Client: The target is phospholipase A1 from Klebsiella pneumoniae: MGFATDYQFAGWTLRDIEMGYNHDSNGRSDPTSRSWNRLYARLMAQNGNWLVEVKPWYVVGNTDDNPDITKYMGYYRLKVGYQLGEAILSAQGQYNWNTGYGGAELGVSYPITKHVRAYTQIYSGYGESLIDYNFNQTRVGVGLMLNDLF

The starting design is a 63-residue minibinder: EDDDEYSYYVYPIIVFKDDGTITVEVIEEDDDGVDIYEFEADSVDDAVYLFIMLFIVLLKRLQ

Predicted complex (target, then binder):
Amino acid sequence: MGFATDYQFAGWTLRDIEMGYNHDSNGRSDPTSRSWNRLYARLMAQNGNWLVEVKPWYVVGNTDDNPDITKYMGYYRLKVGYQLGEAILSAQGQYNWNTGYGGAELGVSYPITKHVRAYTQIYSGYGESLIDYNFNQTRVGVGLMLNDLF
Amino acid sequence: EDDDEYSYYVYPIIVFKDDGTITVEVIEEDDDGVDIYEFEADSVDDAVYLFIMLFIVLLKRLQ
């Protein structure tokens, strides 16, 4: 549930405020089953070619398959985007200040068609995926992003 | 009520992990949450095939 806004402060425009419920799962059976549920807020602001998004959350419900997930995933994700011509540069990550665990992603996308963007990323740290939330890894991904019919 | 009013993010990506594992991941996000599906591939060729099939399926769902 969210809504757009045009509130401005110091050159930044607050574009979106959203609150909702996330259910994340990896679709596996025991012992590799992982899932968690969060109540979240999402705030997104823009200034020129810059985009900043923060998504704090609060874990609710059952975490029996991964009871220590917050130790590694923390309580928020920060995303920064920059429009460089037709390319979009991105960085995002999370860090738990109480435990010292975290992970970060750098990405680049570029349009191939009106609705499809080529995408490549590198991720390092914890929390890149549910199955590996508690492992420190470096990963490289390549794929396509749908320019969804938003 | 099958998502004709919703906008959501769906994309596949091929992931190469530092332990040599290759996976194809599909990320679906809607009003109810985010689901991430991982499929291990035995080779780059298998990963590309799976990626293409998943991408075609996802494109058809957006029609």

How does it sit?

Consultant: Every structure and binding effect here is a prediction, with nothing made or measured in a laboratory. The binder's first strand lies along the target, with L-shaped side chains aside, held by backbone hydrogen bonds from its P12, I14, F16 and D18 to target L144, V142, V140 and T138. Binder helix residues F51, F55 and L62 cover the target's nonpolar stretch around L144 and L146. On the binder's third strand, I36 pairs with target S25, and E38 forms a salt bridge with target R28.

Client: What does I14K do?

Consultant: It gives a predicted loss. I14 pairs with the backbone of target V142, whereas the lysine variant has no reliable placement on the target. Lysine can make the same backbone bonds, so the likely trouble is a charge in nonpolar surroundings. I14 stays.

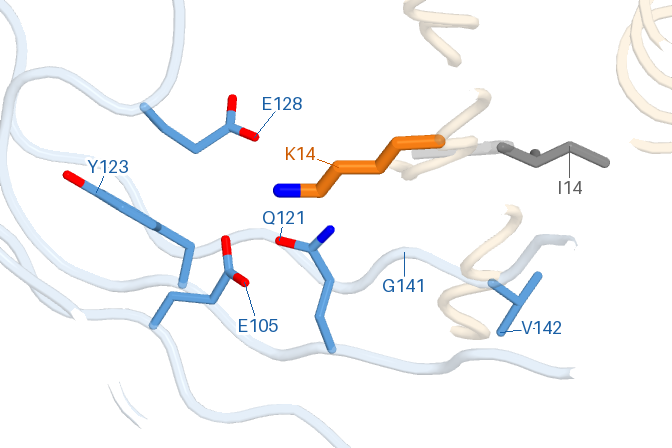
I14K laid onto the earlier pose near target Q121, G141 and V142, with the old side chain gray, the new one orange and target residues blue. Each close-up shows one of several predicted models, with close polar atoms joined by dashes; the description keeps to bonds found in a majority of the models.

Client: And Y11F with I36V?

Consultant: The prediction is essentially unchanged. F11 rests against target M145 as the tyrosine does, suggesting the hydroxyl adds little. V36 loses the backbone bond to target S25, and binder F55 leaves target V116. Neither mutation is kept.

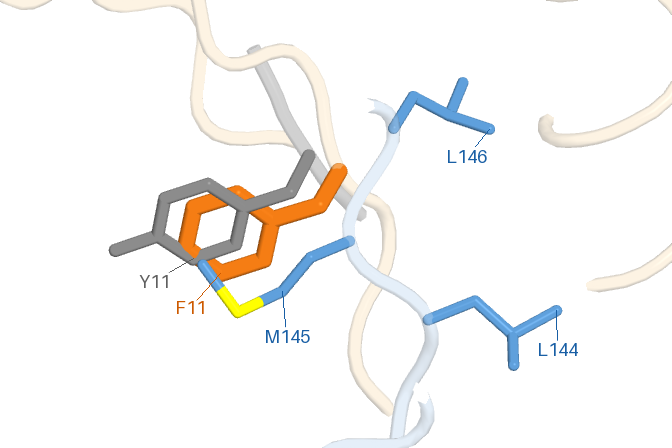
Y11F beside target L144, M145 and L146.

Client: What about V34D and D35N?

Consultant: Together they bring no predicted gain or loss. Both original residues only graze target H23 to S25. N35 now hydrogen-bonds to target S25, and D34 makes a backbone bond to target D24 but puts two negative charges close together. These effects may cancel, and the start remains the running best.

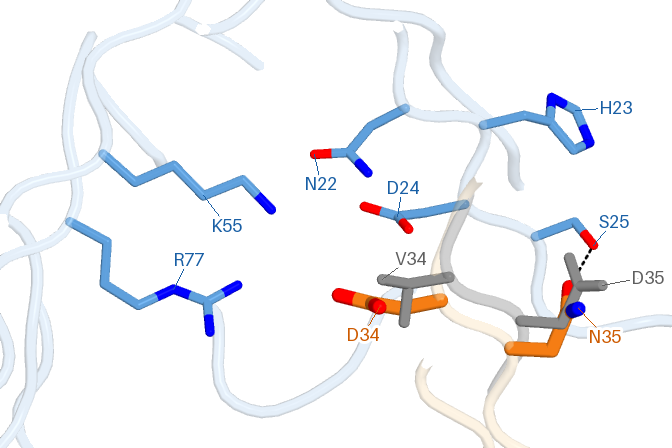
V34D and D35N near target H23, D24 and S25.

Client: How do D32E and F51M fare?

Consultant: They are predicted to match the start. Either acid at position 32 just brushes target Y21 and N22. F51 lies against target G143 and L144, while M51 only skims target V142 and G143, a weaker contact with no evident cost in this pair. Both are dropped.

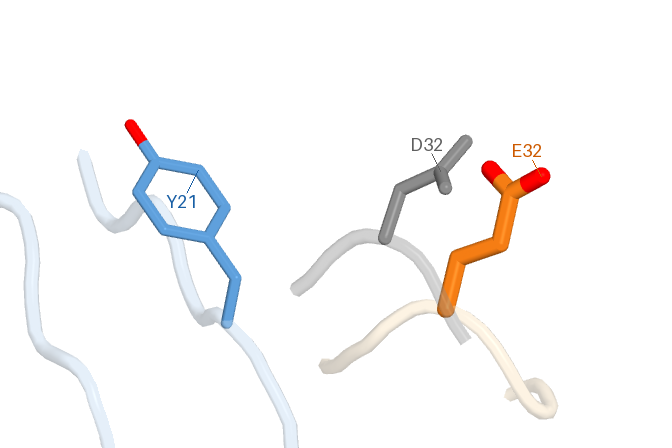
D32E beside target Y21.

Client: Next, S7D with V34Y?

Consultant: Predicted binding holds level. Position 7 has no lasting contact with either side chain. The larger Y34 leans on target D24, which valine scarcely reaches, but a ring against an acid probably offers little. The start stands.

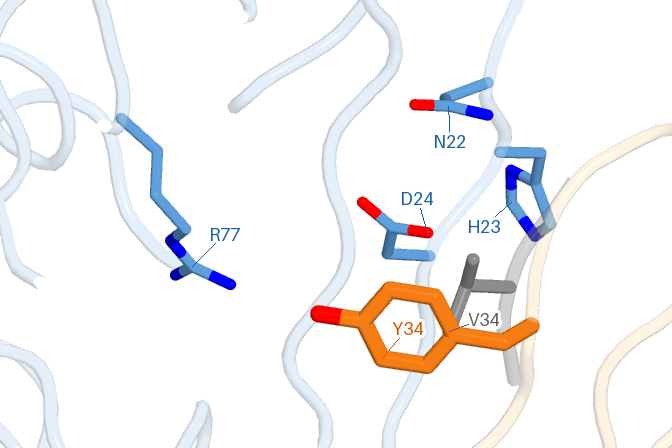
V34Y near target N22, H23, D24 and R77.

Client: What comes of D32H plus E38D?

Consultant: There is no clear predicted change. H32, like the aspartate, makes only glancing contact around target Y21 and H23. The shorter D38 preserves the salt bridge to target R28, while binder F55 loses target V116. Neither mutation carries forward.

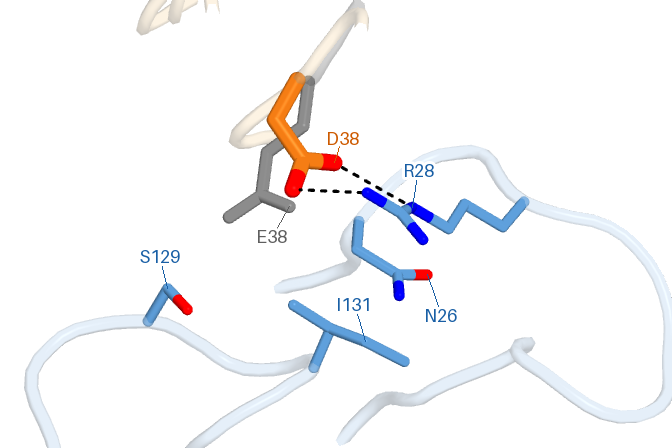
E38D near target N26 and R28.

Client: And I36V alone?

Consultant: It is neutral in the prediction and is not kept. The backbone bond to target S25 gives way to slight contact with target S25 and N26, so that pairing appears dispensable.

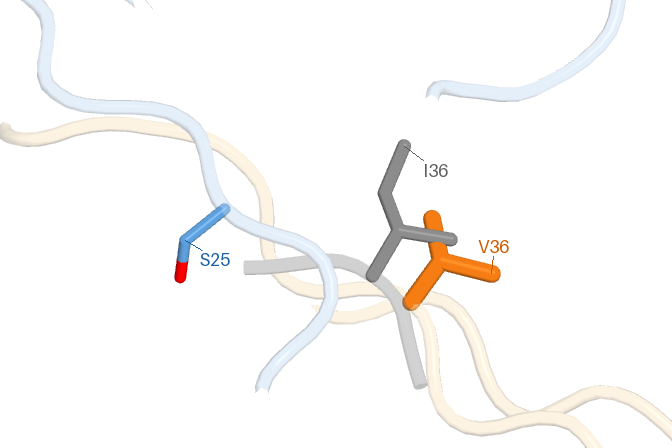
I36V beside target S25.

Client: What does E38A do?

Consultant: The predicted result is a tie with the start, which stays the running best. Alanine removes the salt bridge to target R28 and makes no stable contact in its place. Exposed charge pairs often contribute little, since water competes for both partners, and that may apply here.

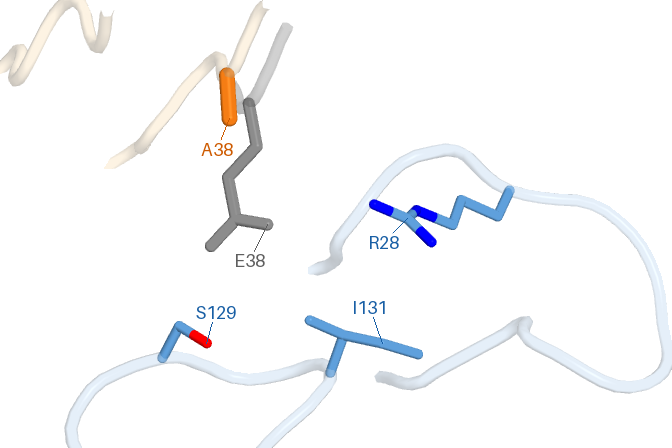
E38A near target R28, S129 and I131.

Client: What about E5F with I13L?

Consultant: This pair gives a predicted gain and becomes the running best. E5 has no settled partner, but F5 lies against target L51, K79 and G81, where glycine's lack of a side chain plausibly leaves room for a ring. L13 retains isoleucine's contacts with target V142 and G143 and adds target Y119 and Q121.

The binder also repositions. Its Y11 reaches target Y119, its E29 and D31 form salt bridges with target K79 and R42, and its E38 leaves target R28. Wider nonpolar contact is a reasonable explanation, but neither mutation can be credited alone.

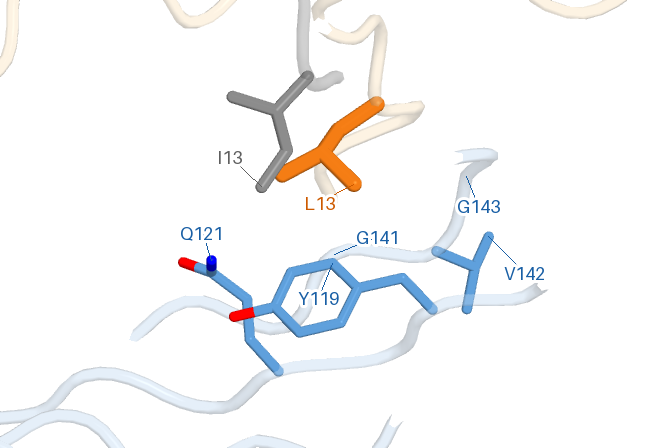
I13L among target Y119, Q121, V142 and G143.

Client: On that design, how does E1H fare?

Consultant: Predicted binding stays about where it is, so E1 remains. Neither residue at this free end holds on to the target. Contacts appear elsewhere, including a backbone bond between binder V10 and target L146, without a discernible benefit.

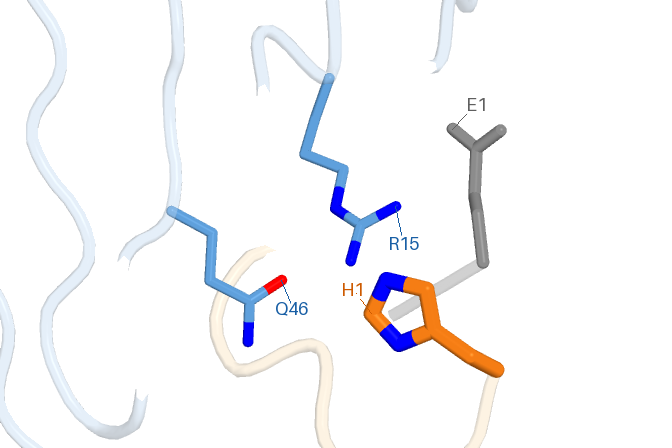
E1H near target R15 and Q46, with the old binder laid onto the new pose.

Client: And Y6D with D32H?

Consultant: The pair comes out even in the prediction. D6 gives up tyrosine's contacts with target D16 and M44. H32 replaces aspartate's bonds to target Y40 and K55 with a backbone bond to target N22, and removes an acid from beside target E18. The binder moves, its D31 loses target R42, and its Y9 trades target M145 for N147. Relieved repulsion may offset lost contacts, but neither mutation is kept.

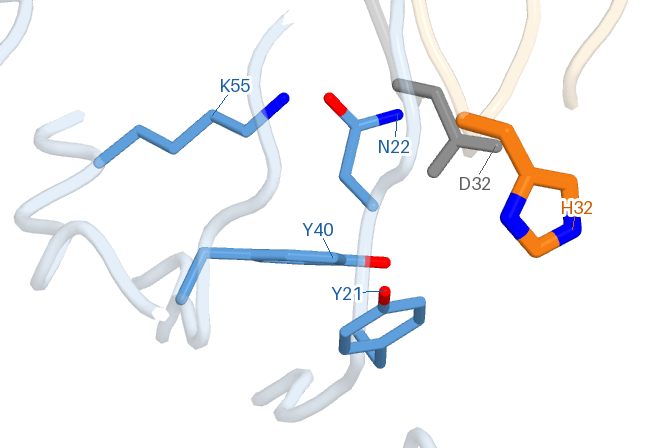
D32H near target N22, Y40 and K55.

Client: What does D31E do?

Consultant: No predicted gain or loss emerges. The longer acid loses the salt bridge to target R42 and the backbone bond to target K55, and sits near target D16 as well as E18. Binder Y9 picks up target N147. The contacts don't explain why this costs so little, and D31 stays.

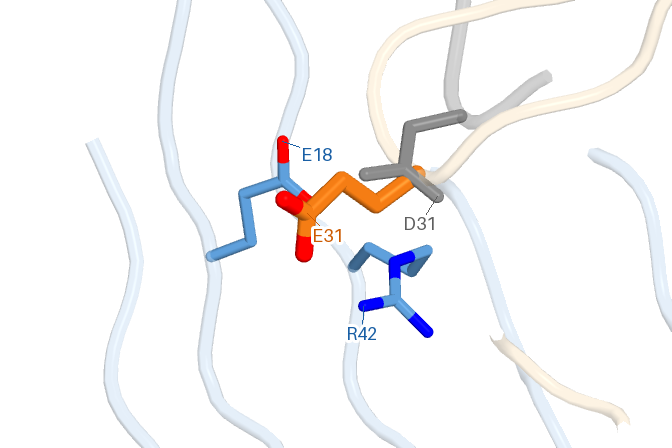
D31E near target E18 and R42.

Client: What about V34R?

Consultant: Arginine delivers a predicted gain and enters the running best. Valine only brushes target R77, whereas R34 forms salt bridges with target E105 and E128 and hydrogen-bonds to the latter's backbone. A long, positive side chain seems well matched to this acidic patch. Aspartate and tyrosine bring no benefit here, though those designs sit in the earlier pose. Binder V10 and P12 also gain contacts with the target's L144 to L146 stretch.

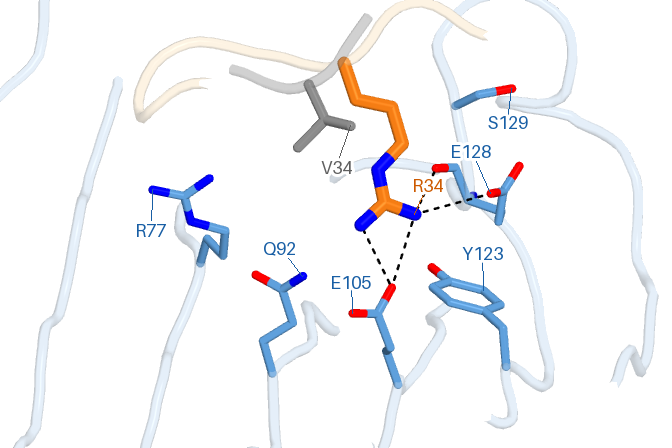
V34R near target R77, E105 and E128.

Client: How do D4F and P12L fare?

Consultant: The outcome is a predicted gain, and both carry forward. D4 has no persistent contact, while F4 spreads over target L51, G81, Q83 and I88. Neighbouring binder F5 gains contact with target M44, K79 and V80. L12 keeps the backbone pairing with target L144 but loses proline's close fit against target L144 and L146. The extra ring could cover more nonpolar surface, and leucine generally suits a strand better than proline, so either may contribute.

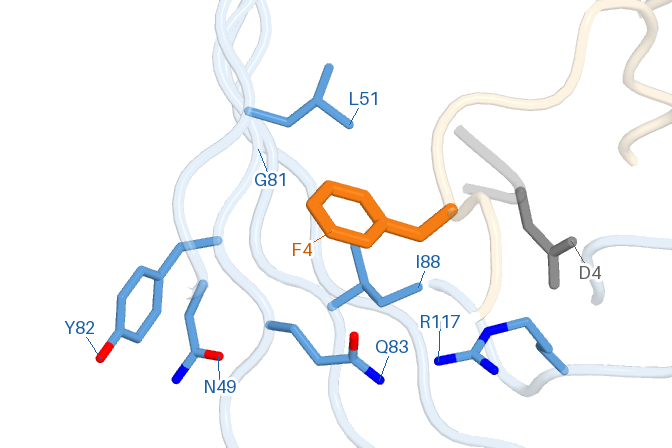
D4F among target L51, G81, Q83 and I88.

Client: And S7E with D32H?

Consultant: A predicted gain makes this the running best. E7, like serine, finds no regular partner. H32 keeps aspartate's contact with target N22 and backbone bond to target R38, swaps the salt bridge to target K55 for a hydrogen bond, and settles against target Y40. That ring contact may help, but D32H appears in two earlier neutral pairs and never alone, so the gain belongs to this combination in this setting.

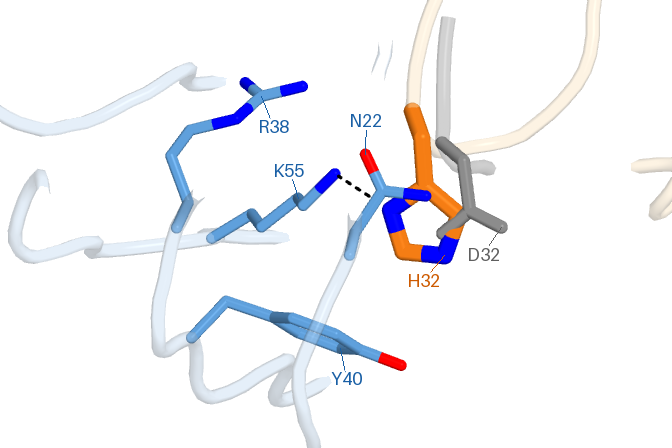
D32H among target N22, R38, Y40 and K55.

Client: What does V15L do?

Consultant: It produces a predicted loss, so V15 stays. Leucine keeps valine's contact with target R139 and adds target G141, but the binder sits differently. Although its L58 reaches target L146, its F4 comes away from target L51, G81 and Y82. The extra bulk probably disturbs the strand's fit enough to loosen that distant contact.

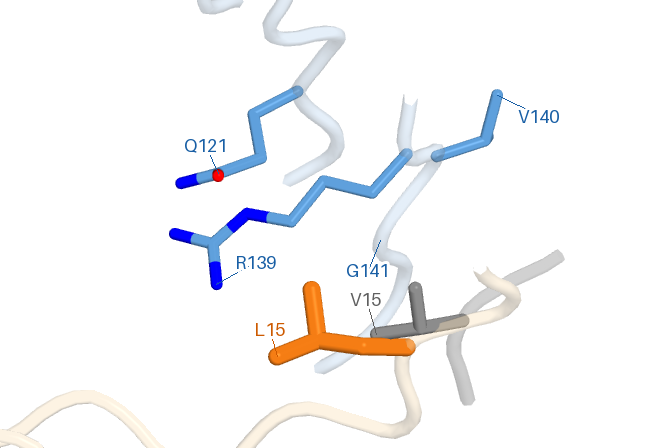
V15L beside target R139, V140 and G141.

Client: What about D3H with Y11F?

Consultant: The prediction shows little difference, and neither is kept. H3 removes an acid from near target D16 but also loses contact with target M44. F11 meets target Y119 and M145 just as tyrosine does, again suggesting the hydroxyl is optional. Binder F4 additionally reaches target N49.

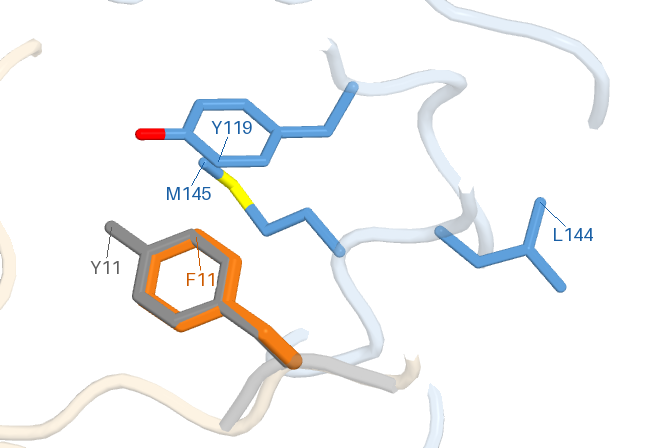
Y11F beside target Y119, L144 and M145.

Client: Which design is best overall?

Consultant: The one carrying D4F, E5F, S7E, P12L, I13L, D32H and V34R, which shows a large predicted gain over the start and a confidently modelled interface: EDDFFYEYYVYLLIVFKDDGTITVEVIEEDDHGRDIYEFEADSVDDAVYLFIMLFIVLLKRLQ

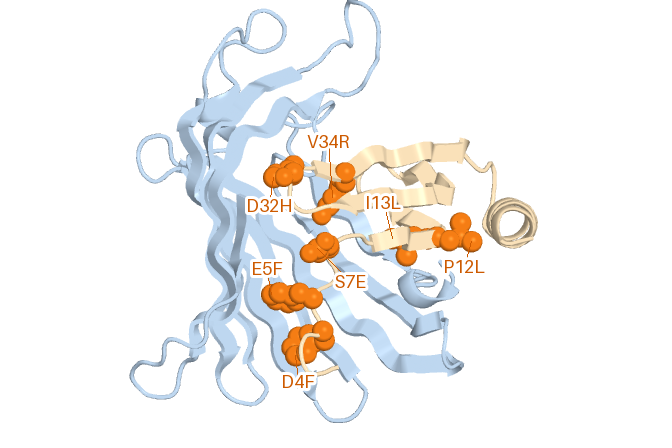
The final complex, with the target pale blue, the binder pale orange and side chains that differ from the start as orange spheres.

Client: So what does this target want from a binder?

Consultant: The predictions favor a strand whose positions 10, 12, 14, 16 and 18 pair with the target backbone from L146 to T138. Along it, they favor a ring at 11 against target Y119 and M145, leucine at 13 reaching target Y119 and Q121, isoleucine at 14 and compact valine at 15. Nonpolar helix residues at 51, 55, 59 and 62 cover the target's stretch from G143 to F150.

Beyond that core, the best predicted design puts phenylalanines at 4 and 5 over target L51 and G81, and histidine at 32 against target Y40, though these arrive in paired mutations. The clearest single preference is arginine at 34, facing target E105 and E128. Binder positions 1, 36 and 38 look tolerant where varied. The predictions argue against lysine at 14 and extra bulk at 15, where even an added local contact accompanies a poorer overall fit.